# An antibody Fv against a RelE/ParE family toxin

The target is a RelE/ParE family toxin from a type II toxin-antitoxin system of Varibaculum, possibly a single domain of the protein.

Target sequence: MSARYTVSYTRAAYNDLRGISSYISNSLLAPESAKRQTENLREQIRDLDTLPLRYPLVGWEPWRSMGIRRVAAGKYVIFYEVDENQEKVEVIRVVYSGRNLEEITKDLEK

Starting Fv: VH: QVQLVESGAEVKKPGSSVKVSCKASGGTFSNAEDSWVRQAPGRGLEWMGRFSLSRDRANYAQNFPGRVTITADKSTSTVYMELRSLTSDDTAVYYCARIEDLFVLAVWGQGTMVTVSS VL: AIRMTQSPSTLSASVGDRVTITCRASQTILLALAWYQQKPGKAPKLLIYDADILQSGVPSRFSGSGSGTEFTLTISSLQPDDFATYYCQQYYDVSGFTFGQGTRLEIK

Structure prediction before any mutation:
């Protein structure tokens, strides 16, 4: 059995999650769909507490060299980083998969 | 609107185990995620673990190593918490709570009093 | 584990008072904080989540603020129905939720 990792969020990732929940609930007028997508995001993030290295590194720099990984959750992509020594996973961003994912990298280099 | 109804109060002896049930009505059970939280008399709240129906998987708090098992029965829309090797320190009210939106405990059962005494 | 510390442990106040309860986390939890109200013999009731968002059906005299490690719950004008114990809870560490020890609000 592999180690159980602690999962946490950057400020940007938390703001991403808060914005997604609010947008689905208020803007789409589809409360059942919003609940299902929110639950799927939450489940995928929680599942990173085990075997977090199983998902691939992102395919672009500088995130690849930084060890940032990606996993799909419905129409969203979760970007995260693993610290094996401290047994921690940090969710970096959560974004809609239709966005230009490489452009998001530039926003985080600040 | 989901409602959570727990099983009745129990009196147990030290060394035994207890299994508390939490039956959901309303809402969708198949993708539910329910936590168990306990409260000793005059004390605060302590998270014990959760069960995800969609993943068929439990996660447990570190302060209950090997003593807690959380399971579910989809056919009866019920989640169970079993606590083994009881001591008097386990006397508490045990709540089930539904996790919603970003891990918030929005809906709670009425609580089950478990008393452990000789 | 992320420790949550509330102050004060007990607070006495009169109807109409402005009441503030604080919660401190042992490390940053960003905005991942909820406030609960619990009356004797009852289950906790969610009041506020994400530090400052009011749960549906909760009276507007309740408000939350803070980020990082310091958070407050404010009742702008205390009502008799507000006699209860209040708990904060962090959900930043999704593998280990923790609660504050509680603040008992007594109405004079």
């Amino acid at each position: 059995m592999s180690a159980r990792y602690t999962v946490s969020y950057t400020r940007a990732a938390y703001n991403d999650l808060r914005g997604i929940s609010s947008y689905i609930s208020n803007s789409l007028l589809a409360p059942e769909s919003a609940k299902r997508q929110t639950e799927n995001l939450r489940e995928q993030i929680r599942d990173l507490d085990t075997l977090p290295l199983r998902y691939p590194l992102v395919g672009w720099e500088p995130w690849r060299s930084m060890g940032i990984r990606r996993v799909a959750a419905g129409k969203y992509v979760i970007f995260y980083e693993v610290d094996e020594n401290q047994e921690k996973v940090e969710v970096i961003r959560v974004v809609y998969s239709g966005r230009n994912l490489e452009e998001i990298t530039k926003d985080l280099e600040k | 609107q989901v409602q959570l109804v727990e099983s009745g109060a129990e009196v147990k002896k030290p060394g035994s185990s207890v299994k508390v049930s939490c039956k959901a009505s309303g809402g969708t059970f198949s993708n539910a995620e329910d936590s168990w939280v306990r409260q000793a008399p005059g004390r605060g709240l302590e998270w014990m673990g959760r069960f995800s129906l969609s993943r068929d998987r439990a996660n447990y708090a570190q302060n209950f190593p090997g003593r807690v098992t959380i399971t579910a029965d989809k056919s009866t829309s019920t989640v169970y918490m079993e606590l083994r090797s009881l001591t008097s320190d386990d006397t508490a009210v045990y709540y089930c709570a539904r996790i919603e939106d970003l891990f918030v405990l929005a809906v709670w059962g009425q609580g089950t009093m478990v008393t452990v005494s000789s | 584990a992320i420790r949550m510390t509330q102050s004060p442990s007990t607070l006495s106040a009169s109807v109409g008072d402005r009441v503030t309860i604080t919660c401190r986390a042992s490390q940053t939890i960003l905005l991942a904080l909820a406030w609960y109200q619990q009356k004797p013999g009852k289950a906790p009731k969610l009041l506020i989540y994400d530090a400052d968002i009011l749960q549906s059906g909760v009276p507007s005299r309740f408000s939350g603020s803070g980020s990082g490690t310091e958070f407050t719950l404010t009742i702008s004008s205390l009502q008799p129905d507000d006699f209860a114990t209040y708990y904060c809870q962090q959900y930043y560490d999704v593998s280990g939720f923790t609660f504050g020890q509680g603040t008992r609000l007594e109405i004079k």

The site spans a strand around Tyr9, a helix carrying Tyr14 and Arg18, and a highly charged helical stretch from Lys35 to Asp49. Binder residues are marked HC (heavy chain) or LC (light chain), and unmarked residues belong to the target. Numbering is sequential along each chain and follows no antibody scheme. All structures and binding outcomes here come from computation, with nothing measured.

## Around HC CDR3 and the LC loops

Trial 1 combines HC Leu102→Gln and LC Asp52→Tyr. The leucine rests against Leu17, and the aspartate pairs with Arg18. The variant underperforms the starting design in silico. It has no reliable modelled pose, so the loss of those contacts is only a possible explanation.

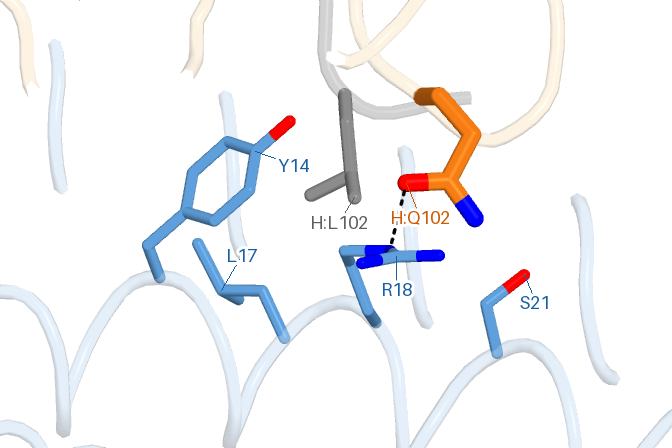
HC Leu102→Gln near Leu17, Arg18 and Ser21, with the old side chain gray, the new one orange and target residues blue. The close-ups each come from a single predicted structure, whose polar contacts are dashed; only those that persist from model to model count as bonds in the text.

Trial 2 makes HC Glu100→Gly and LC Asp52→Asn, replacing acids that form salt bridges with Lys35 and Arg18, respectively. A weaker binder is expected. The pose is again uncertain, though removing negative charge opposite basic residues is a plausible cost.

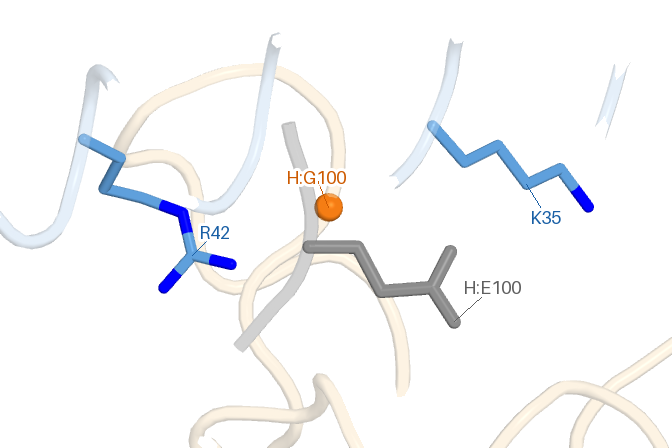
HC Glu100→Gly beside Lys35 and Arg42.

Trial 3 brings HC Val104→Ile together with LC Tyr91→His, LC Ser95→Asn and LC Gly96→Arg. The tyrosine grazes Tyr9 and Tyr14, the serine hydrogen-bonds to the Tyr5 backbone, and the others make no lasting contact. This set outperforms the start in silico and is carried forward. LC His91 hydrogen-bonds to Tyr9 and lies against Tyr14, while LC Asn95 bonds to Asp49 and the Arg46 backbone. HC Ile104 only brushes Arg18, and LC Arg96 finds no partner. The new hydrogen bonds may help, but no swap is isolated.

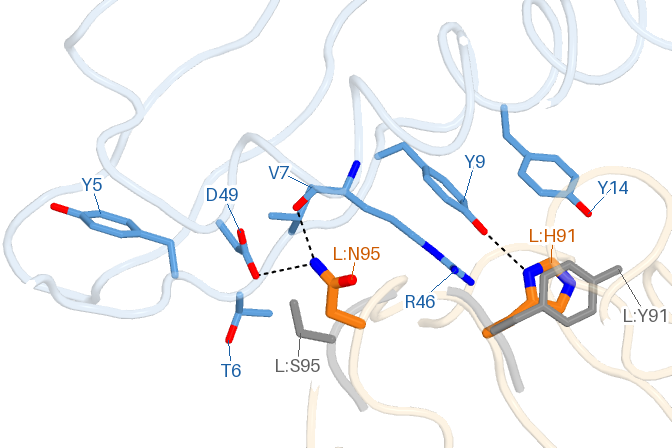
LC Ser95→Asn and LC Tyr91→His with Tyr5, Tyr9, Tyr14, Arg46 and Asp49.

## The two helices

Trial 4 keeps both charges with HC Arg55→Lys and LC Asp50→Glu. The arginine lies along Glu43 and pairs with Asp47; the aspartate hydrogen-bonds to Tyr14 and pairs with Arg18. Predicted binding is about level with the best design so far, and the swaps are not kept. The new residues retain only packing, on Glu43 and Tyr14 respectively. A new bond from LC Tyr92 to Glu90 may offset the losses.

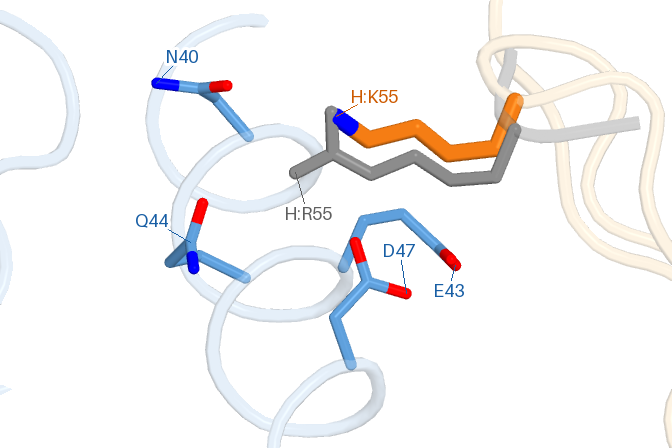
HC Arg55→Lys facing Glu43 and Asp47.

Trial 5 makes HC Arg50→Ser, HC Ser52→Asp, LC Asp93→Pro and LC Asn95→Asp. Both old HC residues engage Glu43, and the arginine also leans on Arg46. The LC aspartate touches Thr6, and the asparagine holds Arg46 and Asp49. The result is expected to be a much weaker binder. The pose shifts: HC Ser50 loses contact, LC Pro93 meets Tyr9 and Tyr14, and LC Asp95 pairs with Arg4. HC Asp52 pairs with Arg46 but sits near Glu43. Giving Glu43 an acidic neighbour in place of a basic one probably contributes.

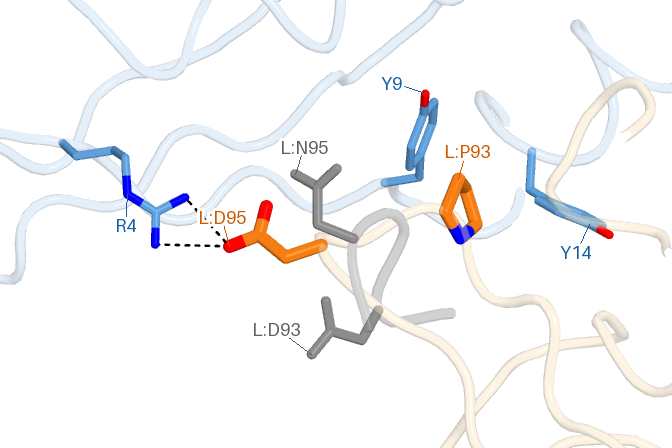
LC Asp93→Pro and LC Asn95→Asp near Arg4, Tyr9 and Tyr14, with the old binder laid onto the new pose.

Trial 6 pairs HC Ile104→Trp with LC Leu31→Pro. The isoleucine skims Arg18, and the leucine skims Arg11 and Tyr14. In silico, the pair outperforms the best design so far by a wide margin, and both swaps stay. LC Pro31 settles against Tyr14, while HC Trp104 has no stable target contact. Proline may stiffen its loop, but the contacts alone do not explain so large a gain.

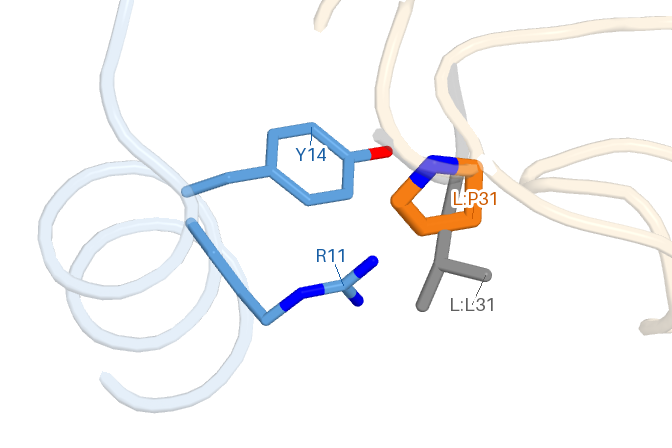
LC Leu31→Pro next to Arg11 and Tyr14.

Trial 7 makes HC Leu53→Pro, at a position without steady contact, and LC His91→Tyr, reverting the residue that engages Tyr9 and Tyr14. This is expected to be a stronger binder and becomes the best design so far. LC Tyr91 keeps only the backbone hydrogen bond to Tyr9. HC Pro53 makes no steady contact, yet nearby HC Arg55, HC Arg57 and HC Ala58 gain contacts with Gln44, Thr50 and Arg4, respectively. A better-seated loop is one possible reason, though the reversion may also count.

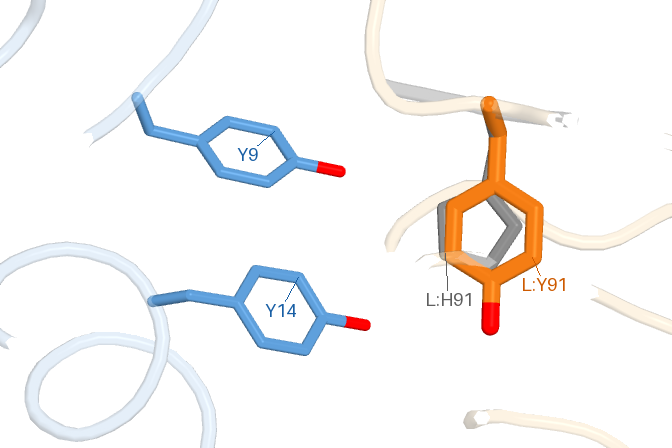
LC His91→Tyr with Tyr9 and Tyr14.

Trial 8 tests HC Asp34→Phe and HC Ser52→Gly. The aspartate has no regular target partner, and the serine hydrogen-bonds to Glu43. The design underperforms in silico. Glycine only grazes Glu43, and phenylalanine gains no contact. The lost hydroxyl could be responsible, as could new bulk within the Fv.

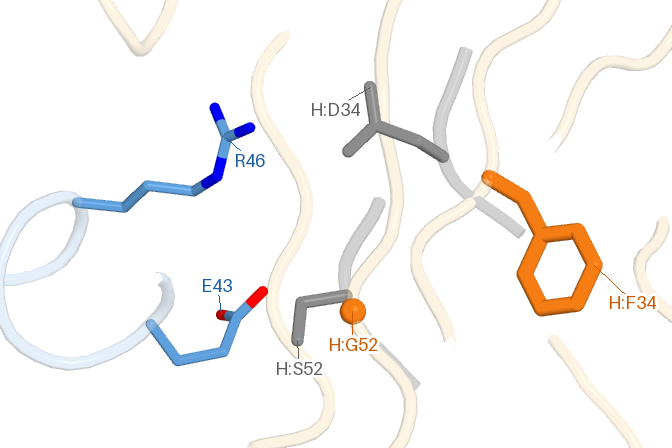
HC Ser52→Gly and HC Asp34→Phe, shown with Glu43 and Arg46.

## HC CDR2 and LC CDR2

Trial 9 introduces HC Arg55→Asn and LC Asp50→Asn. The arginine now spans Asn40, Glu43, Gln44 and Asp47, while the aspartate holds Tyr14 and Arg18. The prediction is a weaker binder. HC Asn55 reaches only Asp47; LC Asn50 keeps both neighbours but loses the salt bridge. Since lysine is tolerated at HC 55 in trial 4, length or positive charge may matter there.

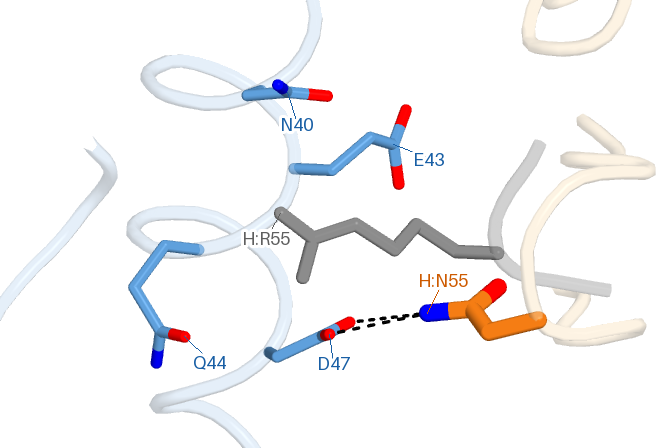
HC Arg55→Asn opposite Asn40, Glu43, Gln44 and Asp47.

Trial 10 combines HC Arg57→Tyr and LC Tyr92→Ser. The arginine bridges Asp47 and Asp49 and bonds to Thr50; the LC tyrosine covers Ser8 and Tyr9. The combination underperforms in silico. Both replacements make only glancing contact, so lost charge pairing and lost aromatic packing are each likely costs.

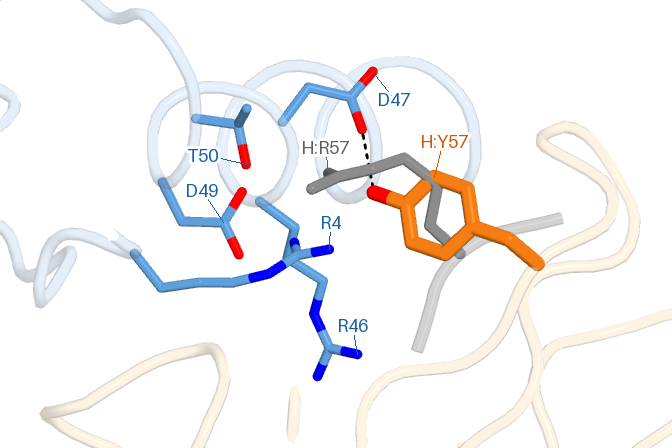
HC Arg57→Tyr near Asp47, Asp49 and Thr50.

Trial 11 makes HC Phe29→Tyr, where there is no steady contact, and LC Asp50→Glu, opposite Tyr14 and Arg18. The variant is expected to be a weaker binder. Glutamate preserves the aspartate's interactions and tyrosine adds none, so local contacts do not explain the result. Elsewhere, HC CDR2 loses its hold on Gln44, Thr50 and Arg4.

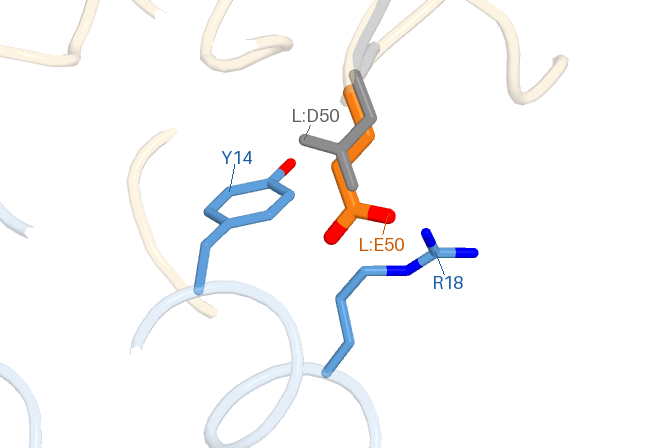
LC Asp50→Glu beside Tyr14 and Arg18.

Trial 12 joins HC Ile99→Leu to LC Asp50→Gln. The isoleucine sits against Arg42, and the aspartate against Tyr14 and Arg18. This design underperforms heavily in silico. Leucine merely brushes Arg42 and Arg46, while glutamine keeps only the Tyr14 packing. Trial 4 absorbs similar losses at LC 50, so the altered shape at HC 99 or the missing negative charge may matter more.

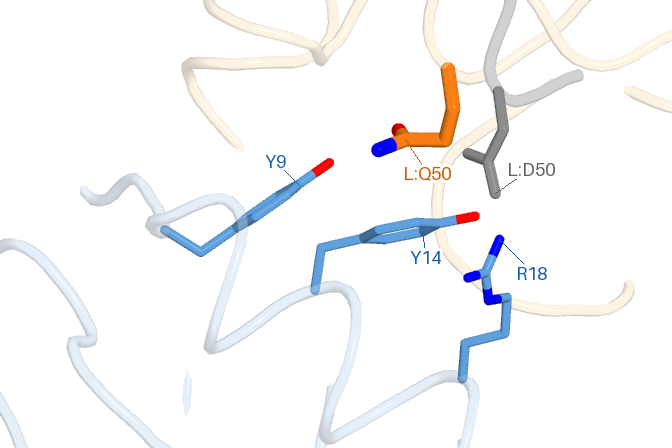
LC Asp50→Gln with Tyr9, Tyr14 and Arg18.

Trial 13 makes HC Thr28→Ile and HC Arg50→Thr. Only the arginine engages the target, pairing with Glu43 and lying against Arg46 despite their like charges. A far weaker binder is predicted. HC Thr50 hardly reaches Arg46, HC Ile28 has no partner, and HC Arg55 lets go of Asn40 and Gln44. As in trial 5, a small neutral residue seems a poor substitute at HC 50.

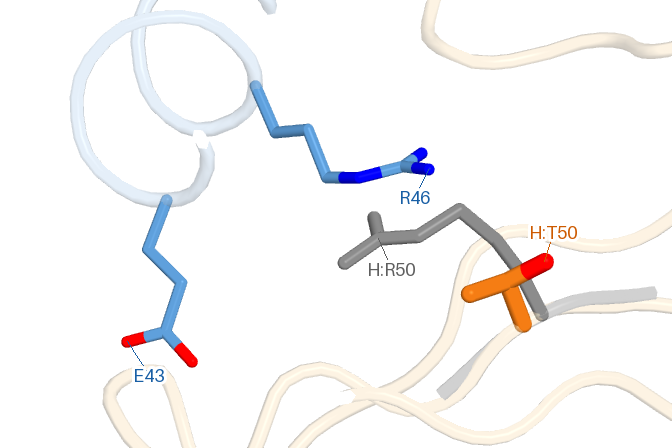
HC Arg50→Thr facing Glu43 and Arg46.

Trial 14 couples HC Arg50→Thr with HC Arg57→Lys. The first arginine contacts Glu43 and Arg46; the second contacts Asp47, Asp49 and Thr50. The pair underperforms by a large margin in silico. Threonine again just skims Arg46, and lysine keeps only the Asp47 salt bridge, perhaps because its amine cannot span partners as a broad guanidinium group does.

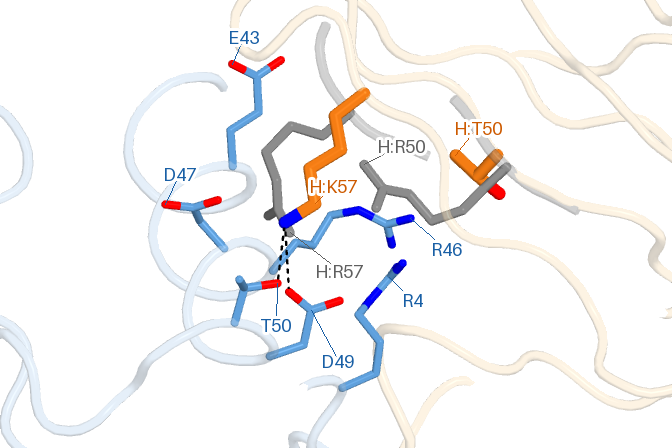
HC Arg57→Lys and HC Arg50→Thr with Glu43, Arg46, Asp47 and Asp49.

## The strand and the region around Asp49

Trial 15 tests HC Thr28→Phe and LC Val94→Leu. The threonine has no steady contact, while the valine nestles among Val7, Tyr9 and Arg46. The expected result is a much weaker binder. Leucine keeps the backbone hydrogen bonds to Val7 and Arg46, but both it and LC Asn95 stop packing against Arg46. Phenylalanine only grazes Glu32. The longer leucine may fit poorly, although the HC swap could share the blame.

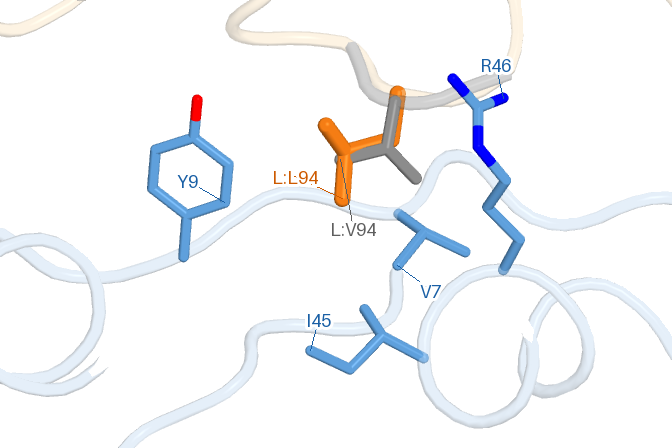
LC Val94→Leu among Val7, Tyr9, Ile45 and Arg46.

Trial 16 makes HC Ala58→Val and HC Asn59→Ala. The alanine's backbone bonds to Arg4, and the asparagine bonds to Asp49. In silico, the variant underperforms. Neither replacement holds the target and HC Arg57 loses Thr50, suggesting that this end of the loop loosens.

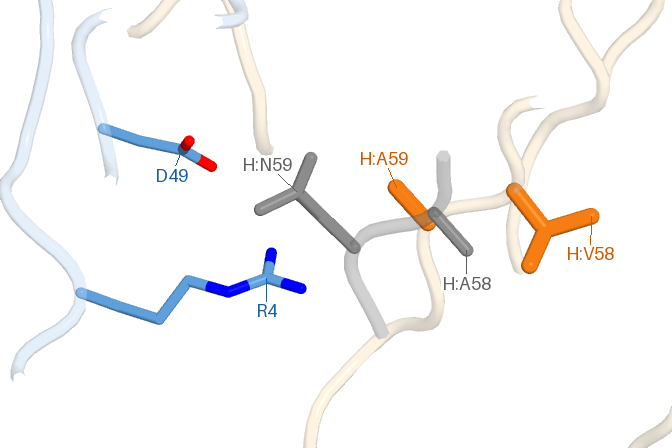
HC Asn59→Ala and HC Ala58→Val near Arg4 and Asp49.

## HC loops along the helices

Trial 17 combines HC Arg57→Met and HC Asp101→Ser. The arginine engages Asp47, Asp49 and Thr50; the aspartate bonds to Ser21 and, through its backbone, to Arg42. The design underperforms sharply in silico. Methionine makes no lasting contact, and serine keeps only the backbone bond. Removing the positive charge opposite Asp47 and Asp49 is a likely contributor.

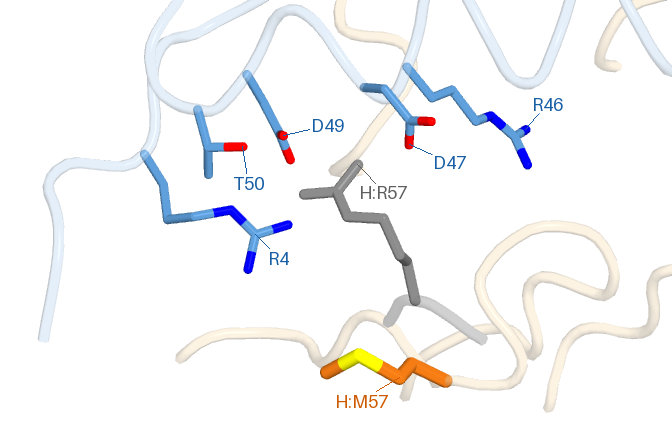
HC Arg57→Met opposite Asp47, Asp49 and Thr50.

Trial 18 pairs HC Phe29→Met, at a position without steady contact, with HC Asp101→Phe, replacing the partner of Ser21 and Arg42. Predicted binding is essentially unchanged, and the swaps are not kept. Methionine stays unengaged, while the new ring packs among Leu17, Ser21, Thr38, Leu41 and Arg42. That gain may be cancelled as HC Arg50 loses its Glu43 salt bridge and HC Arg55 its Asn40 bonds.

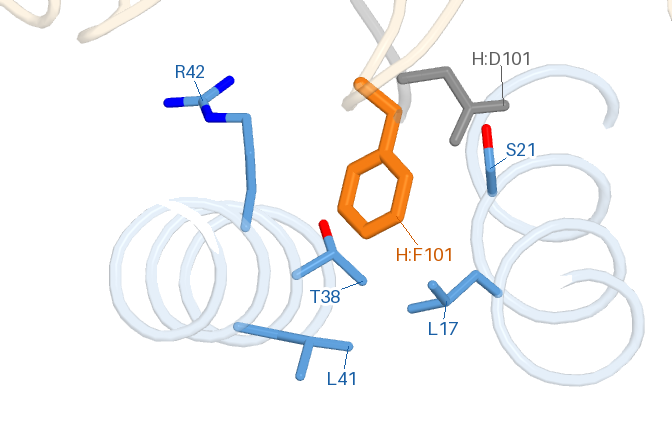
HC Asp101→Phe among Leu17, Ser21, Thr38, Leu41 and Arg42.

## The whole interface

The best design overall comes from trial 7 and is expected to be a far stronger binder than the start, with a confidently modelled interface. It carries HC Leu53→Pro, HC Val104→Trp, LC Leu31→Pro, LC Ser95→Asn and LC Gly96→Arg.

Final Fv: VH: QVQLVESGAEVKKPGSSVKVSCKASGGTFSNAEDSWVRQAPGRGLEWMGRFSPSRDRANYAQNFPGRVTITADKSTSTVYMELRSLTSDDTAVYYCARIEDLFWLAVWGQGTMVTVSS VL: AIRMTQSPSTLSASVGDRVTITCRASQTILPALAWYQQKPGKAPKLLIYDADILQSGVPSRFSGSGSGTEFTLTISSLQPDDFATYYCQQYYDVNRFTFGQGTRLEIK

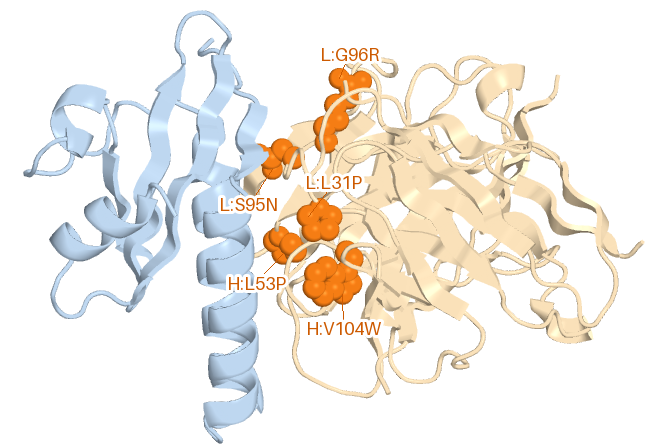
The final complex, with the target pale blue, the binder pale orange and side chains that differ from the start as orange spheres.

Because every trial changes several residues, preferences at single positions remain inferences. Along the charged helix, the predictions favor long basic side chains: arginine at HC 50 facing Glu43, arginine at HC 57 facing Asp47 and Asp49, and arginine or possibly lysine at HC 55. Neutral hydrogen-bonding residues at HC 52, HC 59 and LC 95 support them.

Elsewhere, the predictions favor branched hydrophobic residues, with HC Ile99 on Arg42, HC Leu102 on Leu17 and LC Val94 between the strand and Arg46. They also favor an aromatic ring at LC 92 and acids at LC 50 and HC 100, opposite Arg18 and Lys35. Prolines at LC 31 and HC 53 and tryptophan at HC 104 accompany gains, possibly by shaping loops. The changes to avoid, on these predictions, are shortening or neutralizing HC Arg50 and HC Arg57, placing an acid beside Glu43, and assuming that leucine can stand in for a snugly fitted valine or isoleucine.